# Designing a minibinder for a Methanothrix DUF4198 protein

The target is a DUF4198 domain-containing protein from Methanothrix.

Target: MRHEFEESADLTKMVVGHELWLGQAKQEGDQREVSLLFGHNMRTDGVLNPARVKPLIYRPDGNTIQPTMSSESDRYRLRFPFAGDGCYTAIVDLVPIVVSQNSEGYHIGPKFQFKDVTYSGAIISMAKRIMPLGNDQLELKDPMHGIFEIVPSEARFRKGEDAEMRVFYEGRPLAGAELRVVSEKEGKEMAQIKTDDNGWAKTPMTEDGDWMFLAKHRDPTKKVNEEFDMTNFVTTLVMEVQ

Starting binder: MKRAEYLYIFHKQKVDVVEAEDVDKVLESLRKKYKGEYFYVAVMSPDGSAVYIDYYPDGSKTETRAENLVL

Co-folded model of the target and the binder:
Amino acid sequence: MRHEFEESADLTKMVVGHELWLGQAKQEGDQREVSLLFGHNMRTDGVLNPARVKPLIYRPDGNTIQPTMSSESDRYRLRFPFAGDGCYTAIVDLVPIVVSQNSEGYHIGPKFQFKDVTYSGAIISMAKRIMPLGNDQLELKDPMHGIFEIVPSEARFRKGEDAEMRVFYEGRPLAGAELRVVSEKEGKEMAQIKTDDNGWAKTPMTEDGDWMFLAKHRDPTKKVNEEFDMTNFVTTLVMEVQ
Amino acid sequence: MKRAEYLYIFHKQKVDVVEAEDVDKVLESLRKKYKGEYFYVAVMSPDGSAVYIDYYPDGSKTETRAENLVL
């Protein structure tokens, strides 16, 4: 009983209370690096199963590169060659998983594997980082890669100005979408905002450094009978605020 | 009881999920439907494994296997 409660509570925290993001970018010679991080409010406290991680880098010309991935105790390092100035975009897609809930809590797997399931859903996650390298006047080259995506209005955000962004689901602006706004420097959620009728949201950038924007969306039409009742989409965008 | 595989199908900015009795037949159908285009699939198996397949416009593909789908 006690053991089952503790395990179920821990899994619930990790499944519904955690997110992934692309942080801690740096450059070393002709190589650029970003880290895939998993945790809460931009504080890492574990790593995802590496078999789920599907990374990709978009170059300024729109061509893609497969980064090299290496493991550390609290992150995966994604490295790729620097190919000149321009707007790069790092993407990680996760292989989908299914979670099911019964009176004992959340479990990994489809509903047929567990007794008295009250809810089951698949989770599709994406993390994105826009990385303008070089001239401050860079044009945004967001590839619009994902199914559920946060798209900034510009390649760079600046302290003291509002950040504007749009949320898309399946290529259409999503009204009424809720976003959590997190500052790494402050280590906390700075705002919860909602998109307007045209899918736009904005929030003031009160600190420099990395900021994460997190959104979620549920689609009950994306289901498999006897396995799960809906697909949940989670997406993050990290931008470095200057 | 038969437990079917299912596929998440990603094409452009759309996603579909389908149940499949014969995954190879479904993949062949998708390859014809999206000939000359990029798309990718996640083939999810009842044993907790998945195969992630990128199909490129030139007809080439890459496969990645993910096993033990846990957090």

All structures here are computed models, and every binding outcome is a prediction rather than a measurement.

## The first two strands and nearby loops

The first candidate is V15Y. In the binder's second strand, V15 packs against target I147 and F233, with backbone hydrogen bonds to target E170 and K222. Predicted binding is far worse than that of the baseline, the best design so far. No reliable pose emerges. Tyrosine is probably too bulky for this hydrophobic site and may pry the backbone from its partners.

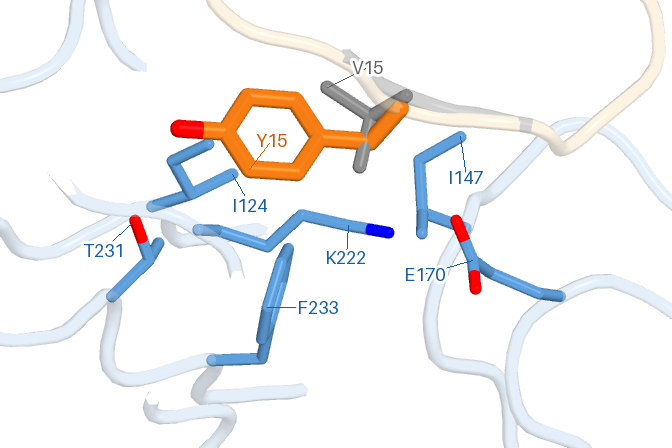
V15Y near target I147, E170, K222 and F233, with the old side chain gray, the new one orange and target residues blue. In every panel, a dashed line is a polar contact in that particular model; only those that persist from model to model count as bonds in the text.

F10M changes a first-strand ring that rests on target I124 and I147. The modelled interaction is severely undermined, and the binder's placement becomes uncertain. Methionine is also hydrophobic, so the ring's flat, rigid shape likely matters.

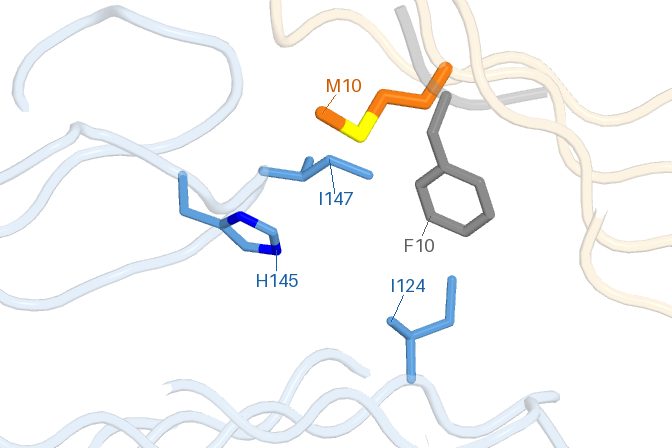
F10M beside target I124, H145 and I147.

Next comes Y6R/F10L/Q13L. Binder Y6 lies against target V224, E227 and F228, and F10 against the two isoleucines. Loop residue Q13 touches target M144 and G171 and hydrogen-bonds to the M144 backbone. Predicted binding drops sharply, with no dependable pose. Losing aromatic rings and a polar side chain could each contribute.

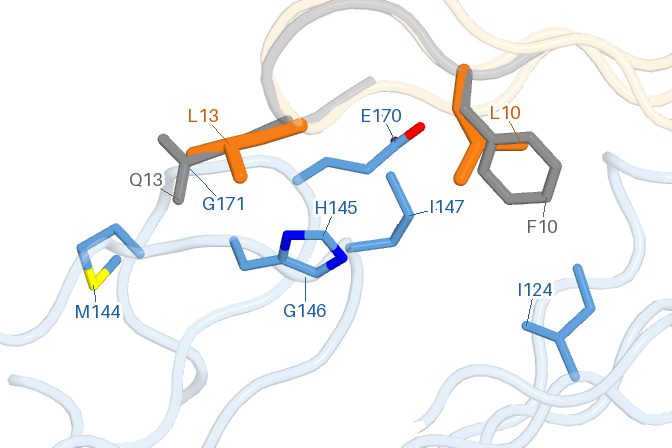
Q13L and F10L near target I124, M144, I147 and G171.

R3I/K14V/V17M alters binder residues that touch, respectively, target F112, E170 and the K222–V224 loop. Binding is expected to fall far below the baseline, and the model cannot settle on a complex. Removing positive charges near acidic loops may hurt, as may lengthening residue 17, but the effects cannot be separated.

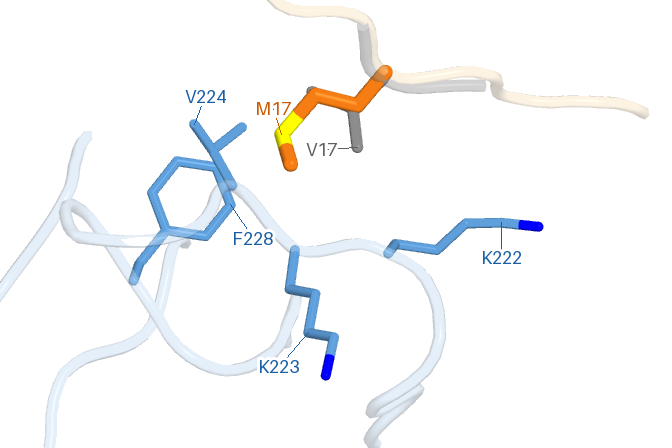
V17M against target K222, K223, V224 and F228.

Y6N/Q13K/V17E replaces the binder's two side chains against the V224 loop, along with the glutamine at target M144. Per the model, recognition is badly impaired. The binder adopts a different pose, where N6 and E17 make no lasting contact and its K13 forms a backbone hydrogen bond with the target's own K13. The polar replacements at 6 and 17 plausibly give up packing that holds the original pose.

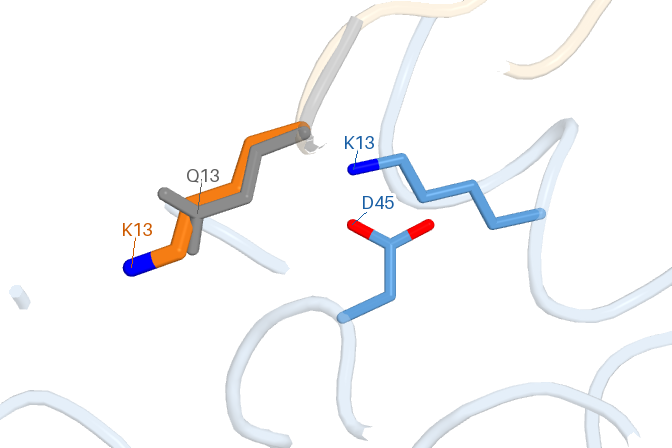
Q13K near target K13 and D45, with the old binder overlaid on the new pose.

## Across the sheet and into the tail

A50G removes a methyl group in the binder's fourth strand that only grazes target V95. Predicted binding is much worse than the baseline's. G50 has no steady contact, and binder L71 loses its packing on target L11. So faint a contact hardly explains the loss; glycine may instead loosen the strand.

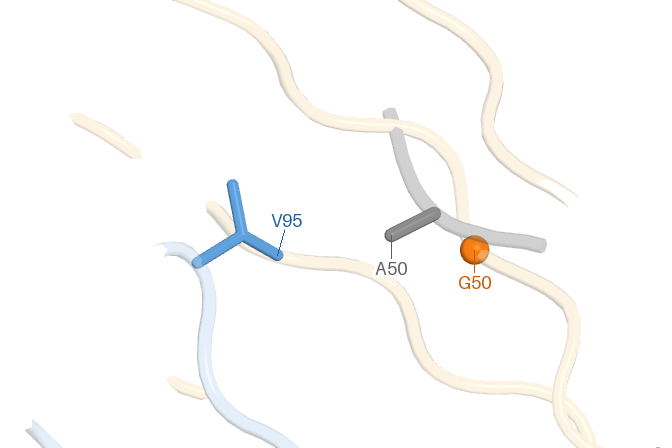
A50G beside target V95.

F10V/Q13Y/V17S revisits the binder residues facing target I124/I147, M144/G171 and K222–V224. The predicted interaction is greatly weakened, with no credible pose. Valine and serine offer less hydrophobic surface than the residues they replace, a possible cause, though tyrosine may share the blame.

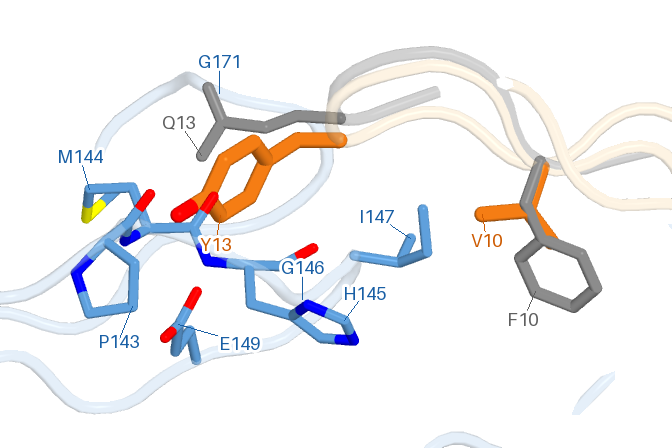
Q13Y and F10V near target M144, H145, I147 and G171.

L69I edits the binder's tail, where leucine brushes target R52, P96, I97 and I108. Predicted binding is essentially unchanged. I69 makes no persistent contact, suggesting that those light touches contribute little. The baseline keeps leucine.

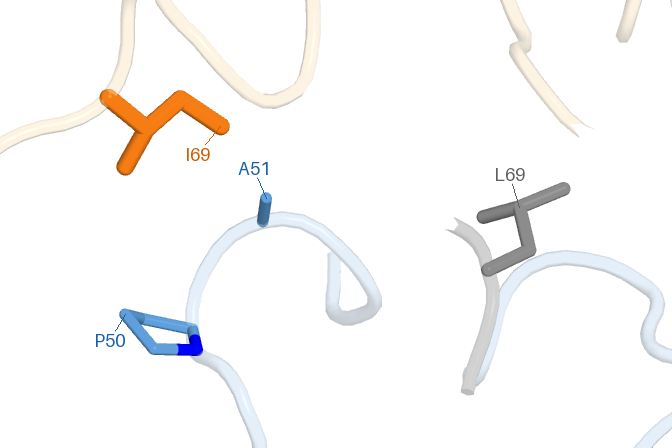
L69I near target P50 and A51.

E19F/M44F/A66Y installs aromatic rings on three binder strands. E19 packs on target V224, near the like-charged E227; M44 skims target V95 and P96; A66 rests on target A51. Binding is expected to decrease steeply, and no pose is well supported. Crowding from one or more rings may outweigh any relief of charge repulsion.

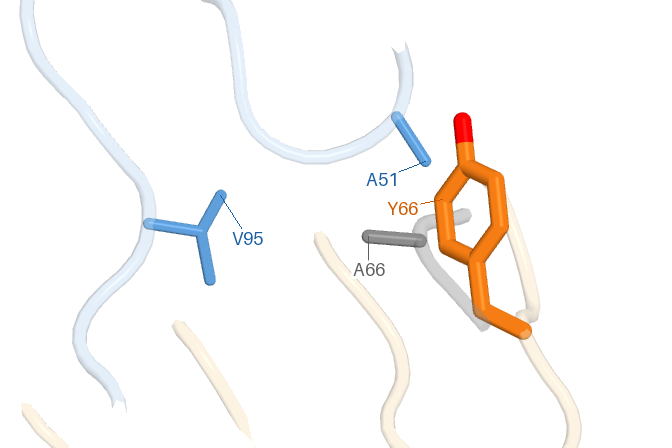
A66Y beside target A51 and V95.

Y6I/Y8E/E19D changes two binder contacts with target V224, plus Y8, which nestles among target P96, A122, I124, F228 and T231 and hydrogen-bonds to T231. Per the model, recognition suffers heavily, leaving the pose unresolved. Burying a glutamate in the largely nonpolar Y8 site is a likely problem, although that edit is not tested alone.

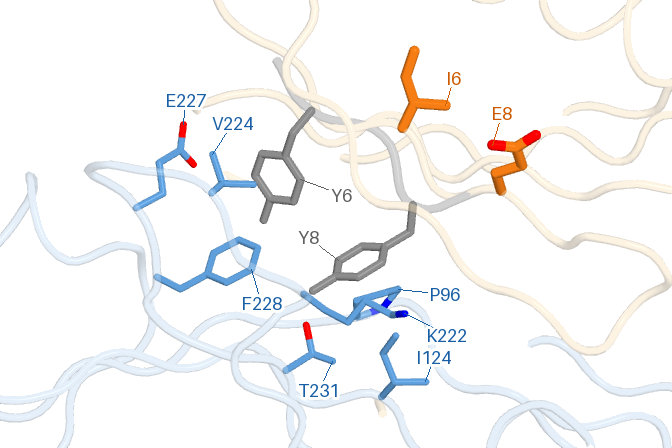
Y8E and Y6I among target P96, I124, V224, F228 and T231.

A50L returns to the binder alanine at the edge of target V95. Predicted binding is far poorer than the baseline's, with no trustworthy pose. Since glycine also fares badly, alanine may be small enough to fit while still supporting the strand.

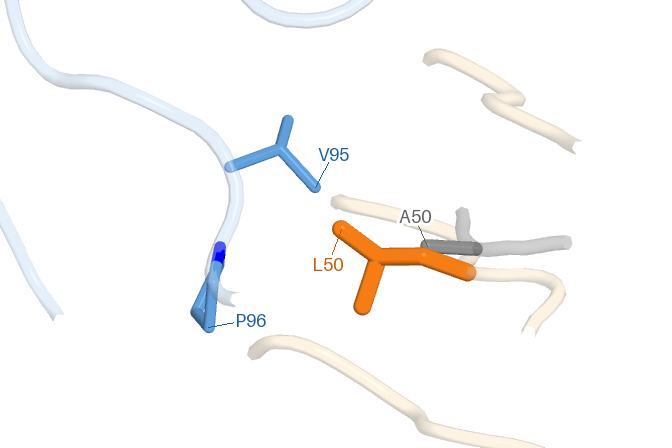
A50L beside target V95 and P96.

Y40K replaces a ring in the binder's third strand that packs on target K54. The modelled interaction is about as strong as before. K40 forms a salt bridge with target D93, while binder Q13 loses contact with target G171. The new charge pair may roughly offset the lost packing. The baseline retains tyrosine.

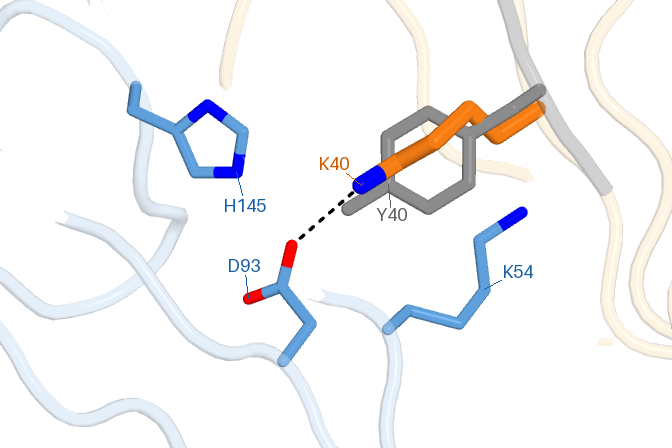
Y40K near target K54, D93 and H145.

R3S/F10Y/M44L changes binder residues that meet target F112, I124/I147 and, faintly, V95/P96. Predicted binding is greatly reduced, and no clear pose forms. A hydroxyl at position 10 may suit its nonpolar neighbors poorly, but either other edit could be responsible.

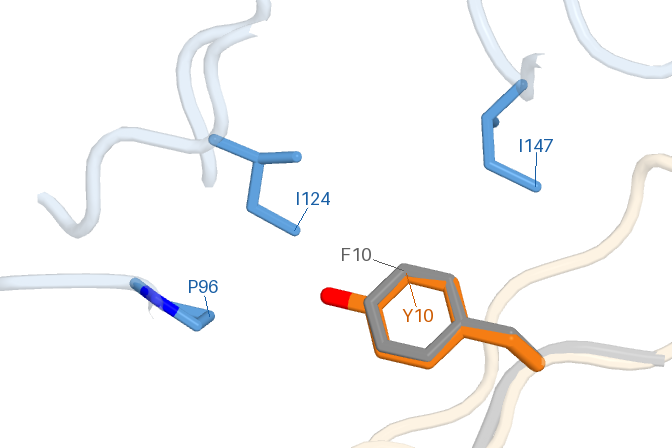
F10Y among target P96, I124 and I147.

## The loops and the fifth strand

A4N edits a binder loop residue in only glancing contact with target E227. Binding is expected to increase relative to the baseline. N4 itself has no steady target contact, but binder P46 now packs on target F112, and binder Y6 exchanges target E227 for V98. The benefit seems indirect, perhaps a shift in loop shape. This candidate becomes the baseline.

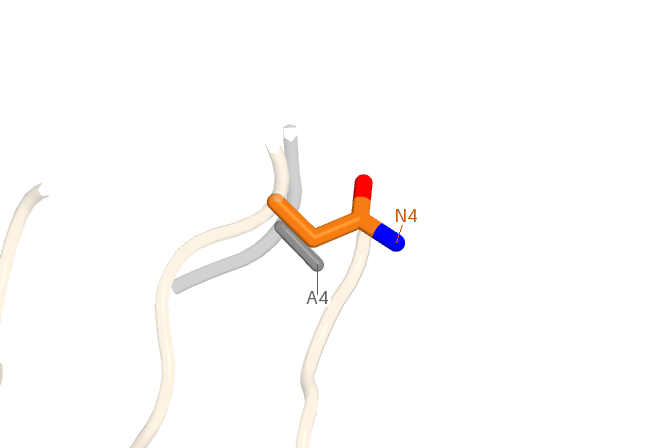
A4N, with no target residue close enough to draw.

Q13T/A66I/V70S is made on top of A4N. Here binder Q13 packs on target M144 and G171, A66 sits on target A51, and V70 lightly meets target N49, R52, I97 and I108. Per the model, recognition is enhanced, and these edits are kept.

T13 now packs on target E170 and G171, and I66 reaches target V95 as well as A51. S70 hydrogen-bonds to target N49, and binder L71 gains a backbone-to-backbone hydrogen bond with that residue. Binder Y6 returns from target V98 to E227. A better-anchored tail and fuller packing plausibly help, but no single edit can take the credit.

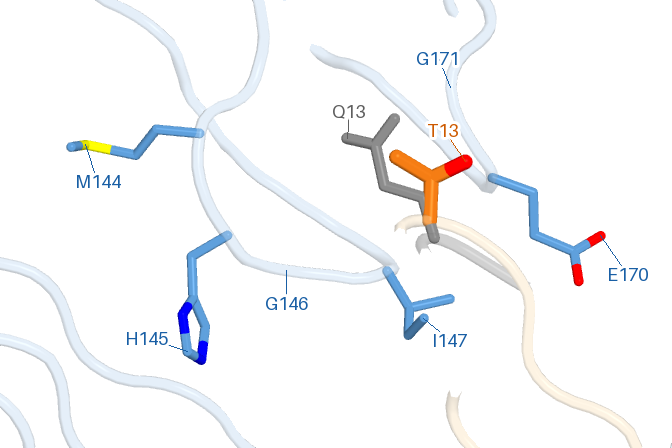
Q13T near target M144, E170 and G171.

## The whole interface

The best design carries A4N/Q13T/A66I/V70S. It has a confidently modelled interface and is predicted to bind better than the starting binder.

Final binder: MKRNEYLYIFHKTKVDVVEAEDVDKVLESLRKKYKGEYFYVAVMSPDGSAVYIDYYPDGSKTETRIENLSL

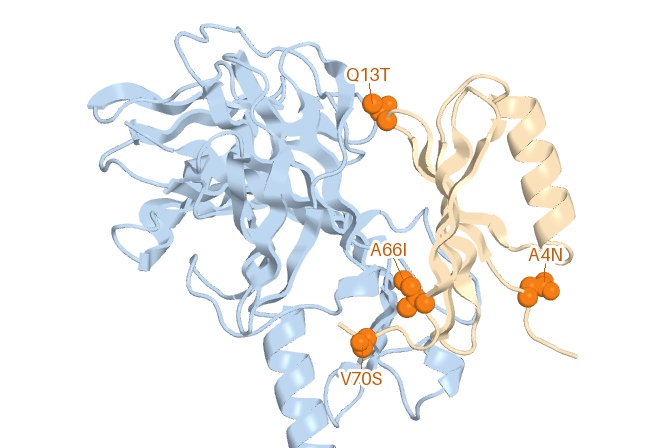
The final complex, with the target pale blue, the binder pale orange and the changed side chains as orange spheres.

The predictions favor preserving the binder's hydrophobic center: phenylalanine at 10 against target I124 and I147, and a compact valine at 15 against I147 and F233, its backbone bonded to E170. Binder Y6, Y8 and V17 extend this packing toward the target's K222–T231 stretch, though they are only tested in combinations. Position 50 favors alanine over both glycine and leucine.

The edges allow more freedom. Binder position 40 tolerates lysine, and 69 isoleucine. The models favor asparagine at 4 and, as a group, threonine at 13, isoleucine at 66 and a serine at 70 that hydrogen-bonds to target N49. They argue against bulk at 15 or 50, against giving up the ring at 10 and, less certainly, against charged or small polar residues at 6, 8 and 17.